The target is an ATPase from Bacteroidota, possibly a single domain of it: MKPIHKNILIPVSRELAFDLFINRLTNWWPKEYTWSQDKLEEICIEPAVDGLCTEIGPFGFRCDWGRITSLKKNDTIGIKWQISPQRVPVPDPDQGSDITIHFTDAENATNVDLVHSNFEAHGDGYEAYAEAMDSYKGWSYILDCFKKFAALQPV

The starting design is a 63-residue minibinder: RRISRRLRRLLRRLRRRTRRRGIVSPFYNLEYLLDRLEEYAKKNPDPEEVKAIEEYVESLLKQ

This is the structural model for those sequences.
Amino acid sequence: MKPIHKNILIPVSRELAFDLFINRLTNWWPKEYTWSQDKLEEICIEPAVDGLCTEIGPFGFRCDWGRITSLKKNDTIGIKWQISPQRVPVPDPDQGSDITIHFTDAENATNVDLVHSNFEAHGDGYEAYAEAMDSYKGWSYILDCFKKFAALQPV
Amino acid sequence: RRISRRLRRLLRRLRRRTRRRGIVSPFYNLEYLLDRLEEYAKKNPDPEEVKAIEEYVESLLKQ
């Protein structure tokens, strides 16, 4: 199956882009695209290989939606995406797909490249899942939220 | 363990609506949250927390 490729250009340094992406998810990820909705408490990534990617919400709600597979500071984030085609978390990373986010310098800006591949590992329903994530309501919407947030930061 | 009649009714209504609508978001399914809230309420029968959960579920139903 063909991977999803998305690219955005944001008006901050590569170092700041990387930091905002991995450390400020709670501030830029759209709440309407979470289980917790308007009661979201935190979305966080432990920044180390095997670090968990987690949503924390009300009344003890906790969802580990992925884990770090590779991390090169200011350069690349690799994530095992462990949300199934039914949009529930799956504890076995071998049933997850793969995301890479790559940060490269541009003139007074940063290119952010997202690749989402290996949807087949999710099992039944993976084709429709990939189509949804590739659509204007999927990663494009998420990355636009990140772009808007980054544009509001001090240079 | 059992939960309040009101919470049980609210969860049933919201699950029914969620199942009727299907997958409407690329990233989440609300039913997973509802299952976790029900489990929490069964373990933690504090009346004030149950009321807070009821209000939260009711707010989701209004969306």
């Amino acid at each position: 199956m063909k991977p999803i490729h998305k690219n955005i250009l944001i008006p901050v340094s590569r170092e700041l882009a990387f930091d905002l992406f991995i450390n400020r998810l709670t501030n830029w990820w759209p709440k309407e695209y979470t289980w917790s909705q308007d009661k979201l408490e935190e979305i966080c990534i432990e920044p180390a290989v095997d670090g968990l990617c987690t949503e924390i919400g009300p009344f003890g709600f906790r969802c580990d939606w992925g884990r770090i597979t590779s991390l090169k500071k200011n350069d690349t984030i690799g994530i095992k995406w462990q949300i199934s085609p039914q949009r529930v978390p799956v504890p076995d990373p071998d049933q997850g797909s793969d995301i890479t986010i790559h940060f490269t310098d541009a003139e007074n800006a940063t290119n952010v490249d997202l690749v989402h591949s290996n949807f087949e590992a999710h099992g039944d329903g993976y084709e429709a899942y990939a189509e949804a994530m590739d659509s204007y309501k999927g990663w494009s919407y998420i990355l636009d939220c990140f772009k808007k947030f980054a544009a509001l930061q001090p240079v | 363990r059992r939960i309040s009649r009101r919470l049980r009714r609210l969860l049933r209504r919201l699950r029914r609506r969620t199942r009727r609508r299907g997958i409407v978001s690329p990233f989440y399914n609300l039913e997973y949250l509802l299952d976790r809230l029900e489990e929490y309420a069964k373990k933690n029968p504090d009346p004030e927390e149950v009321k807070a959960i009821e209000e939260y579920v009711e707010s989701l139903l209004k969306q």

The site includes a largely nonpolar pocket (target W29, Y33, W81, M133, G138, W139 and I142), the surrounding loops that carry W35, Q37 and R87, and a patch around F59 and F61. The binder meets it with a loop, spanning I23 to N29, and its second and third helices. Every structure and every effect on binding below is computed, not measured. Each design mutates the baseline, meaning the best binder so far.

## Design 1: L33Y + L60A

Binder L33, in the second helix, rests on target W35 and F61, while L60, in the third, touches target Q37. Is this variant predicted to bind more strongly or more weakly than the baseline?

More weakly, so it is dropped. The tyrosine keeps leucine's partners, but alanine has no steady contact, and binder Y56 loses its hydrogen bond to the target. Crowding at 33 or the loss at 60 could be responsible.

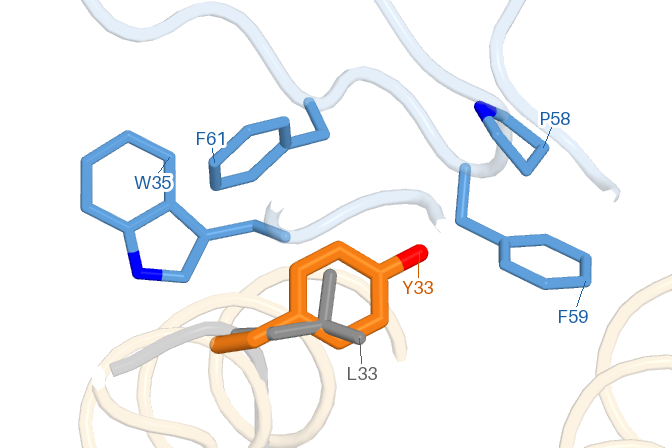
L33Y beside target W35, P58, F59 and F61, with the old side chain gray, the new one orange and the target blue. Dashes in these pictures mark polar contacts in a single prediction; the text goes by what most predictions agree on, which may be fewer bonds.

## Design 2: F27K + L37I

The binder's loop residue F27 fills the pocket, and L37, in the second helix, lies against target F59. Should we expect binding to stay intact or change?

The prediction is a change for the worse, and the baseline stands. Isoleucine still meets F59, but lysine only grazes target E32 and R87. A charge is costly to bury, so the vacated pocket is the likelier cause.

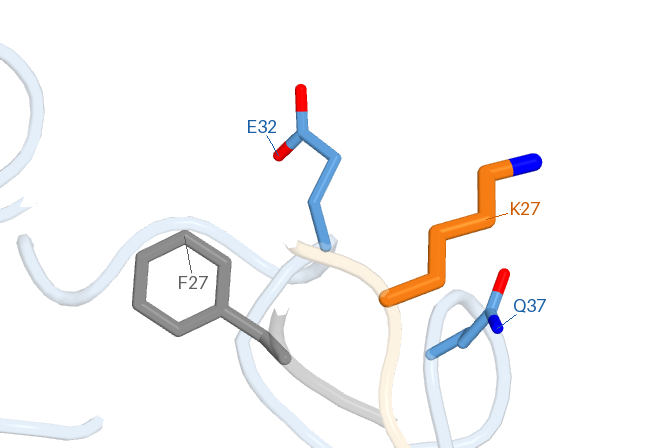
F27K near target E32 and Q37, with the old binder laid onto the new pose.

## Design 3: F27Y

Here only a hydroxyl is added to the binder ring that reaches target W29, W81, W139 and their pocket neighbors. Does this improve, impair or maintain predicted binding?

It impairs it severely and is discarded. Tyrosine retains only target Y33 and W81, and binder P26 slips off target K137 and G138. The pocket seems too snug and nonpolar for the hydroxyl.

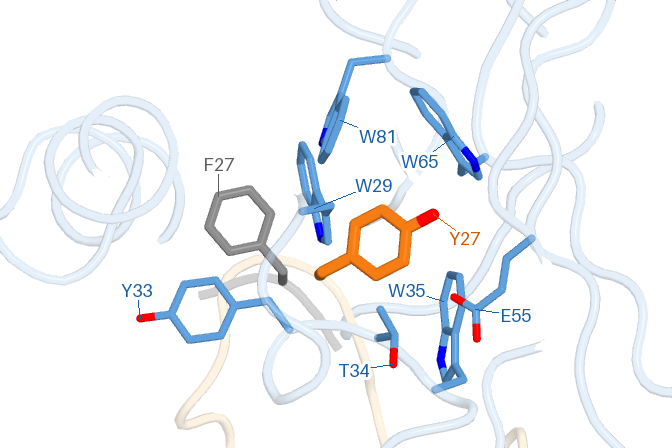
F27Y among target W29, Y33, W35 and W81.

## Design 4: Y28I + Y40I

Binder Y28, in the loop, lies along target Y33, T34 and W35 and hydrogen-bonds to Q37. Binder Y40, in the second helix, covers target F59 and G60. Is complex formation favored or disfavored in the model?

Neither, so the baseline stays. The isoleucines give up Q37 and G60 but keep the other partners, and binder R36 gains a hydrogen bond to the backbone of target R62. Nonpolar bulk may be enough at both positions.

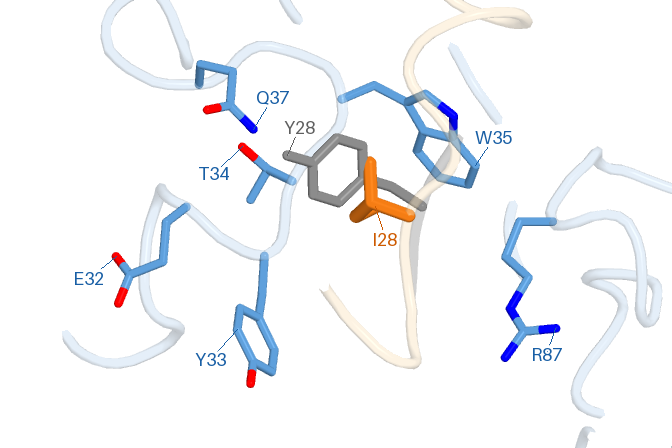
Y28I beside target Y33, T34, W35 and Q37.

## Design 5: A52M

Binder A52, in the third helix, touches target F59. Would swapping in methionine improve our design?

No, it is a predicted setback, and alanine stays. Methionine reaches no new partner. The contacts do not explain the loss, though space here may be limited.

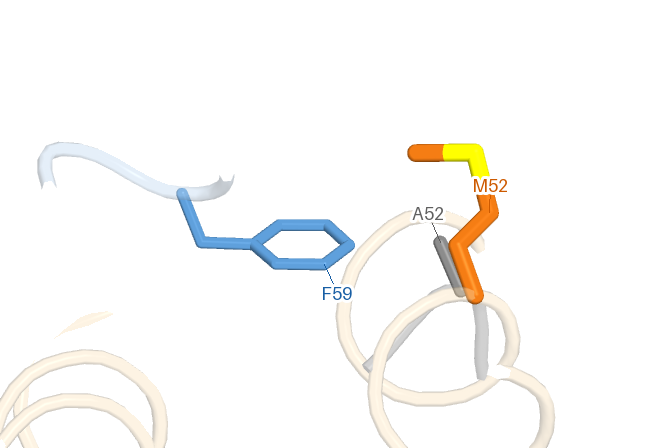
A52M next to target F59.

## Design 6: I23V + L33F

The binder's loop residue I23 leans on target R87, and its L33 on target W35 and F61. Is this a stronger or a weaker predicted binder?

A weaker one, and it is set aside. Phenylalanine adds target P58, while the shorter valine scarcely reaches R87. Either the lost reach or an oversized ring could be the cost.

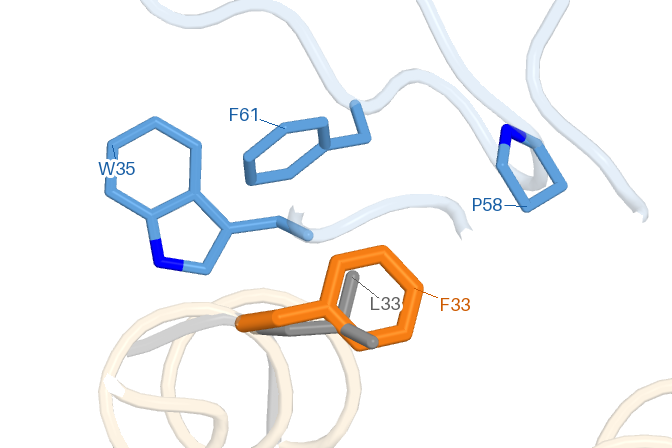
L33F beside target W35, P58 and F61.

## Design 7: Y32F + E49S

Binder Y32, in the second helix, nestles among target W35, F61, V88 and P89. Binder E49, in the third, just brushes target F59. Should binding be expected to hold or shift?

It shifts for the worse in the model, leaving the baseline in place. Phenylalanine keeps the old partners and adds target C63, while serine makes no steady contact. Binder N29 loses its backbone hydrogen bond to W35, which may matter, but neither mutation can be singled out.

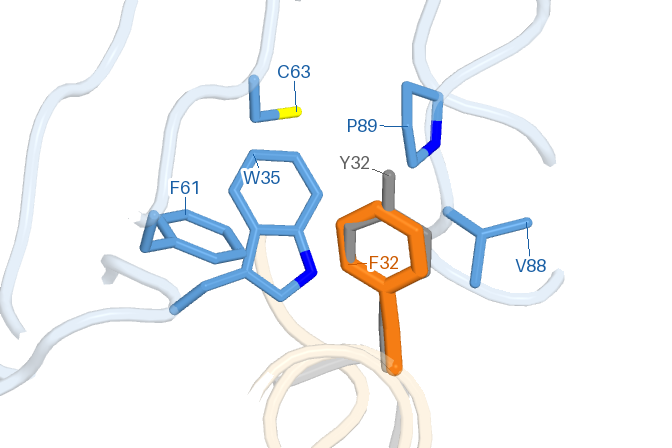
Y32F among target W35, F61, C63, V88 and P89.

## Design 8: R36I + Y40G

In the binder's second helix, R36 lies against target F61, and Y40 against target F59 and G60. Is binding likely to improve, decline or hold?

It is predicted to decline sharply, and the pair is dropped. Isoleucine still touches F61, but glycine offers no steady contact, and binder Y28 and L60 lose their contacts with target Q37. Glycine plausibly both uncovers F59 and loosens the helix, though R36I may contribute.

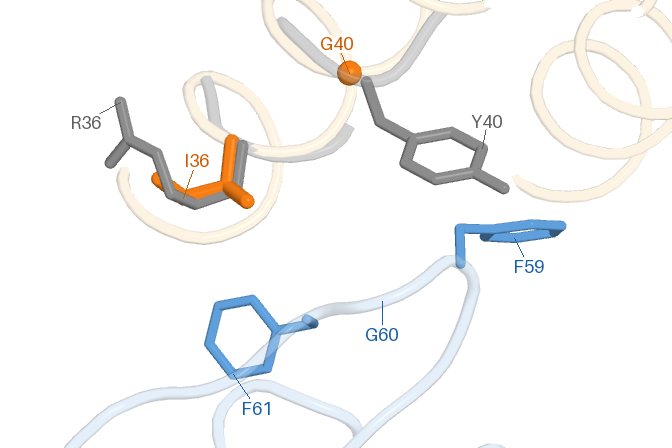
R36I + Y40G facing target F59, G60 and F61.

## Design 9: V24T

V24 sits in the binder's loop with no steady target contact. Does threonine favor or disfavor the modelled complex?

Neither, and valine is retained. Threonine also stays clear of the target, which probably explains why its polarity matters little.

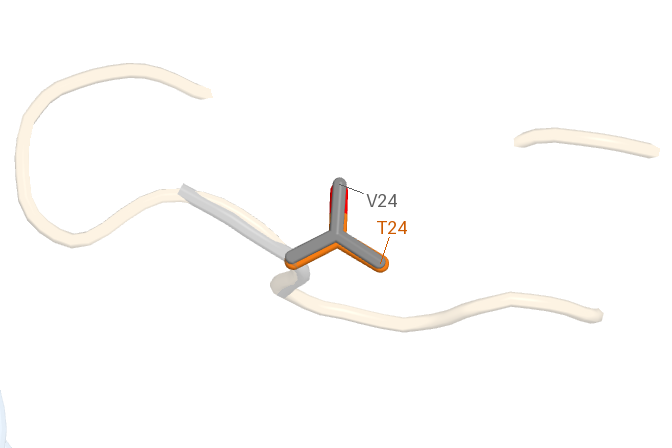
V24T, with no target residue close enough to be drawn.

## Design 10: Y56F

Binder Y56, in the third helix, rests on target K39, P58 and F59 and hydrogen-bonds to the backbone of S36. Would the swap improve our design?

Yes, it is a predicted improvement and becomes the baseline. Phenylalanine keeps the packing without the hydrogen bond. That bond may barely repay the cost of taking a hydroxyl out of water, but the contacts alone do not explain the gain.

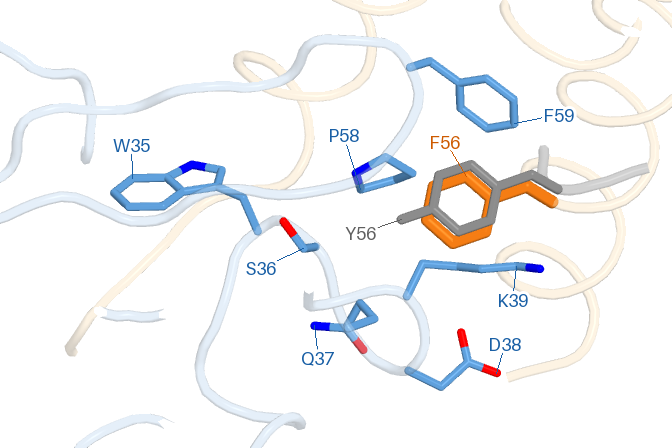
Y56F beside target S36, K39, P58 and F59.

## Design 11: I23M + Y28G

Binder I23 touches target R87. Binder Y28 spans target Y33 to W35, with hydrogen bonds to Q37 and the E32 backbone. Is the variant predicted to be stronger or weaker?

Much weaker, so the baseline holds. Methionine adds target Q86, but glycine loses all of tyrosine's contacts, and binder P26 leaves target A132, K137 and G138. The likely culprit is a loop left less supported and more flexible by glycine, although I23M is not tested alone.

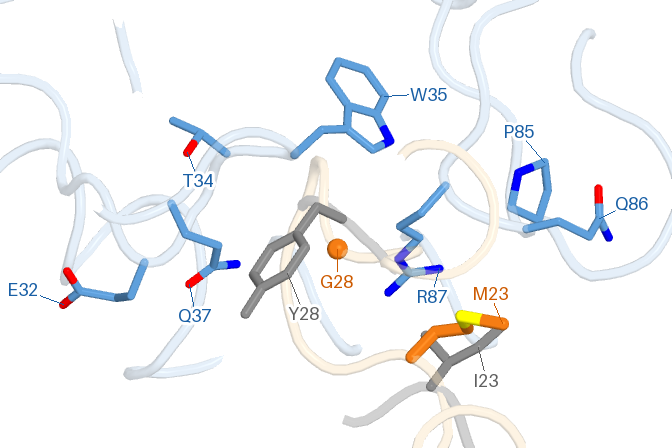
I23M + Y28G near target T34, W35, Q37, Q86 and R87.

## Design 12: V50I + Q63K

Binder V50, in the third helix, has no steady target contact, and the terminal Q63 skims target Q37. Should we expect binding to change?

No, predicted binding is about the same, and neither mutation is kept. Isoleucine stays off the target, while lysine hydrogen-bonds to Q37 and forms a salt bridge with target D38. At a mobile chain end, competition from water probably makes such bonds worth little.

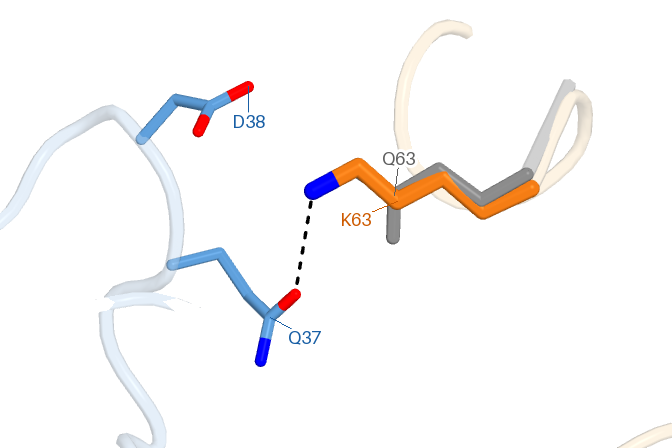
Q63K beside target Q37 and D38.

## Design 13: S4P + I53M

Binder S4, in a loop near the chain's start, makes no steady target contact. Binder I53, in the third helix, meets target F59. Does the pair improve, impair or maintain predicted binding?

It improves it, and both mutations join Y56F in the baseline. Proline stays off the target and methionine remains on F59, while binder I23 and N29 gain contacts with target Q86 and R87, respectively. Methionine may fit the ring better, or proline may stiffen the binder; their effects cannot be separated.

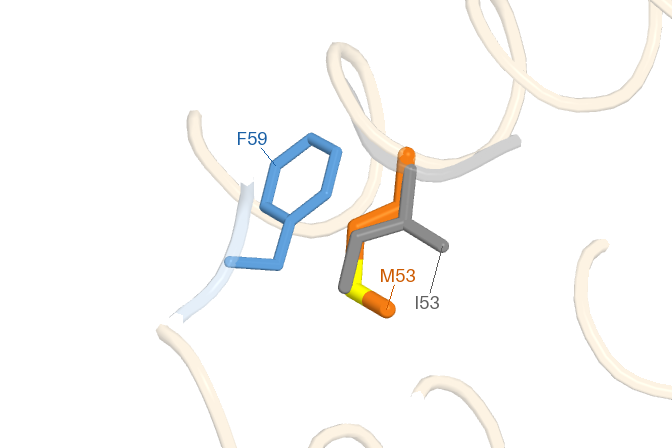
I53M against target F59.

## Design 14: Y28S + F56Y

Binder Y28 lines the target stretch from E32 to Q37, and binder F56 rests on target K39, P58 and F59. Is the complex favored or disfavored?

It is disfavored in the prediction, and the baseline stays. Tyrosine 56 regains its bond to the target S36 backbone. Serine touches T34 and W35 and bonds to the T34 backbone, but loses E32, Y33 and Q37, suggesting it is too small.

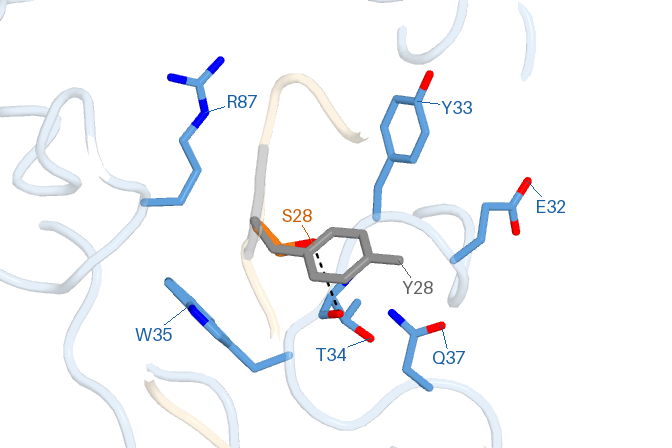
Y28S beside target E32, Y33, T34, W35 and Q37.

## Design 15: V24T + F56W

Binder V24 has no steady target partner, while F56 covers target K39, P58 and F59. Would this variant be an upgrade?

No, it is predicted to be a lateral move and is not adopted. Threonine again stays clear. Tryptophan adds contact with target S36 and a hydrogen bond to D38, so there seems to be room for a larger ring but no reward.

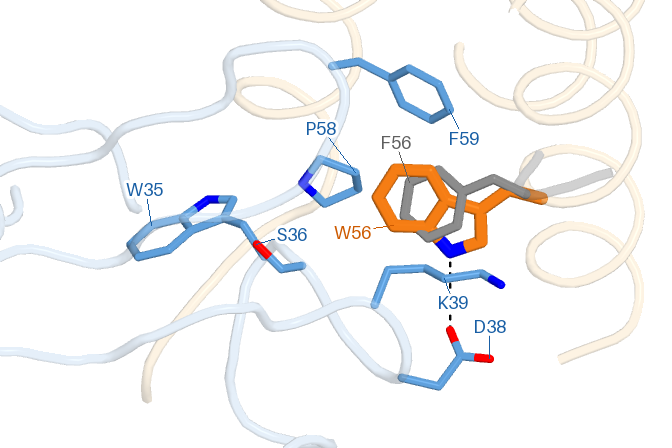
F56W among target S36, D38, K39, P58 and F59.

## Design 16: S25N + L37E

The binder's loop residue S25 grazes target R87, and its L37 presses on target F59. Is the predicted binder stronger or weaker?

Far weaker, and it is dropped. Asparagine touches target Y33 and bonds to the E32 backbone, but glutamate hardly reaches P58 and F59. Putting a charge beside this nonpolar patch is the more plausible cause, though the mutations are only tested together.

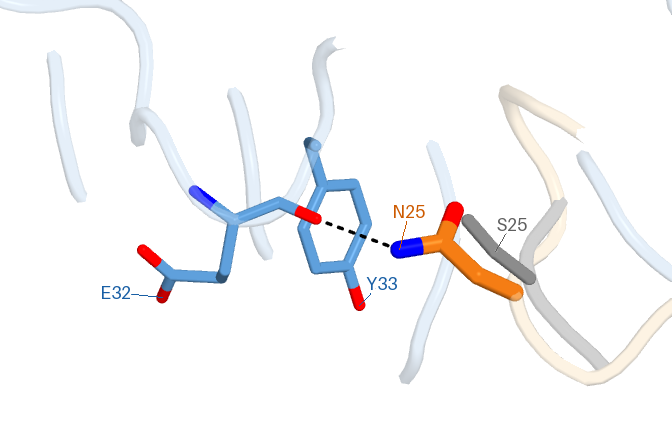
S25N beside target E32 and Y33.

## Design 17: L33Y

Binder L33, lying on target W35 and F61, is now mutated alone. Should binding be expected to stay intact?

No, the model makes it much worse, and leucine stays. Tyrosine keeps both partners, yet binder F56 loses target P58, P26 loses M133, and Y28 loses its bond to the E32 backbone. The ring probably pushes the interface out of alignment, consistent with Designs 1 and 6.

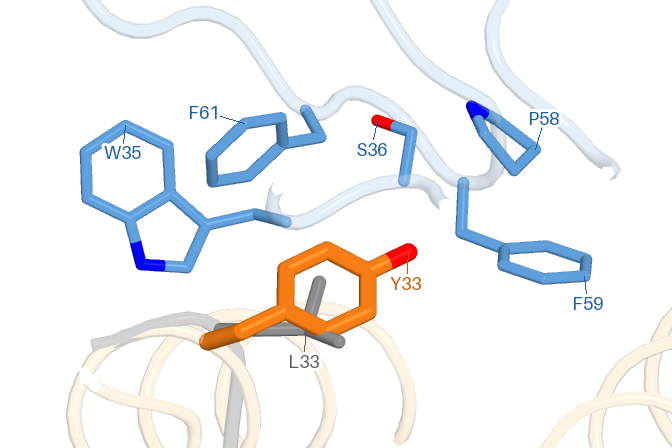
L33Y near target W35, S36, P58, F59 and F61.

## Design 18: F56Y

This time the only change is a hydroxyl on binder F56, which sits against target K39, P58 and F59. Does predicted binding rise, fall or hold?

It holds, and the baseline keeps phenylalanine. The bond to the target S36 backbone returns without benefit. The advantage of phenylalanine in Design 10 thus appears to depend on the rest of the binder, and the loss in Design 14 points to Y28S.

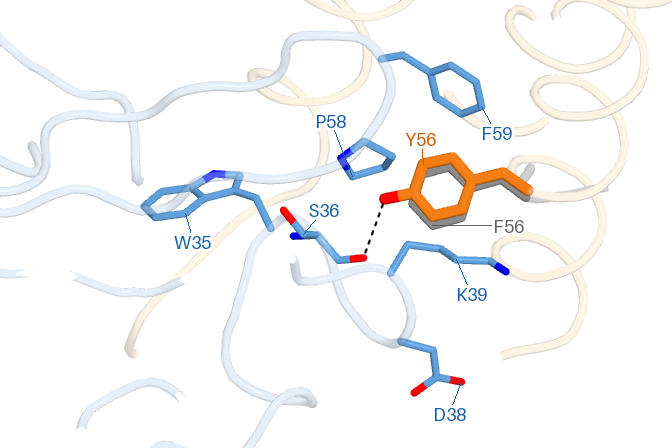
F56Y beside target S36, K39, P58 and F59.

## Design 19: F56L

Leucine replaces the binder ring that covers target K39, P58 and F59. Is complex formation favored or disfavored?

It is predicted to be strongly disfavored, so F56 remains. Leucine loses P58, and binder E49 comes off F59. Since phenylalanine, tyrosine and tryptophan all serve here, a broad aromatic face seems to be what counts.

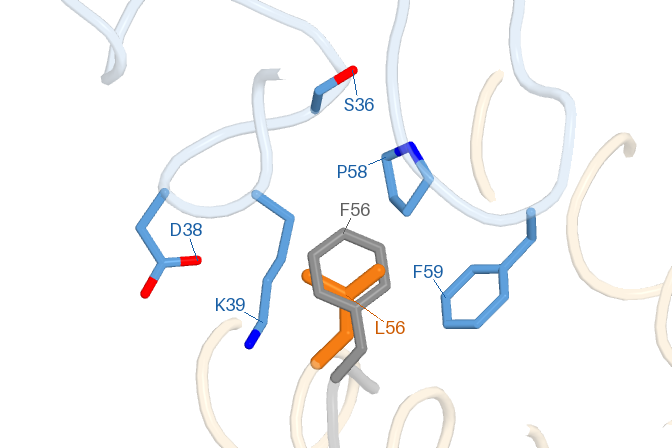
F56L near target K39, P58 and F59.

## What the target wants

The best design is Design 13, which carries S4P + I53M + Y56F and is predicted to bind far better than the start, with a confidently modelled interface: RRIPRRLRRLLRRLRRRTRRRGIVSPFYNLEYLLDRLEEYAKKNPDPEEVKAMEEFVESLLKQ

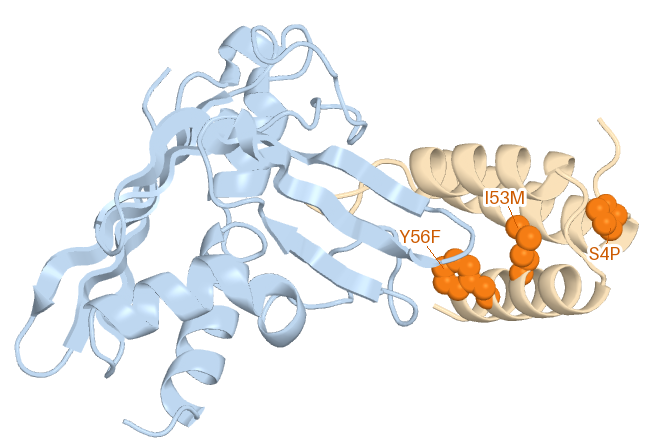
The final complex, with the target pale blue, the binder pale orange and the side chains that differ from the start as orange spheres.

In the binder's loop, the predictions favor phenylalanine at 27 for the pocket, with no added hydroxyl or charge. Position 28 needs bulk along target Y33 to W35: tyrosine or isoleucine serves, while designs with serine or glycine fare worse.

On the helices, they favor leucine over an aromatic ring at 33, against target W35 and F61, and an aromatic ring over leucine at 56, against target K39, P58 and F59. Around target F59, they favor alanine over methionine at 52 and, on the evidence of paired mutations, nonpolar side chains at 37, 40 and 53, avoiding glutamate at 37 and glycine at 40. Binder I23, Y32 and R36 are best kept, though none is tested alone. Extra hydrogen bonds and a salt bridge at the rim bring no predicted gain, so close nonpolar fit comes first.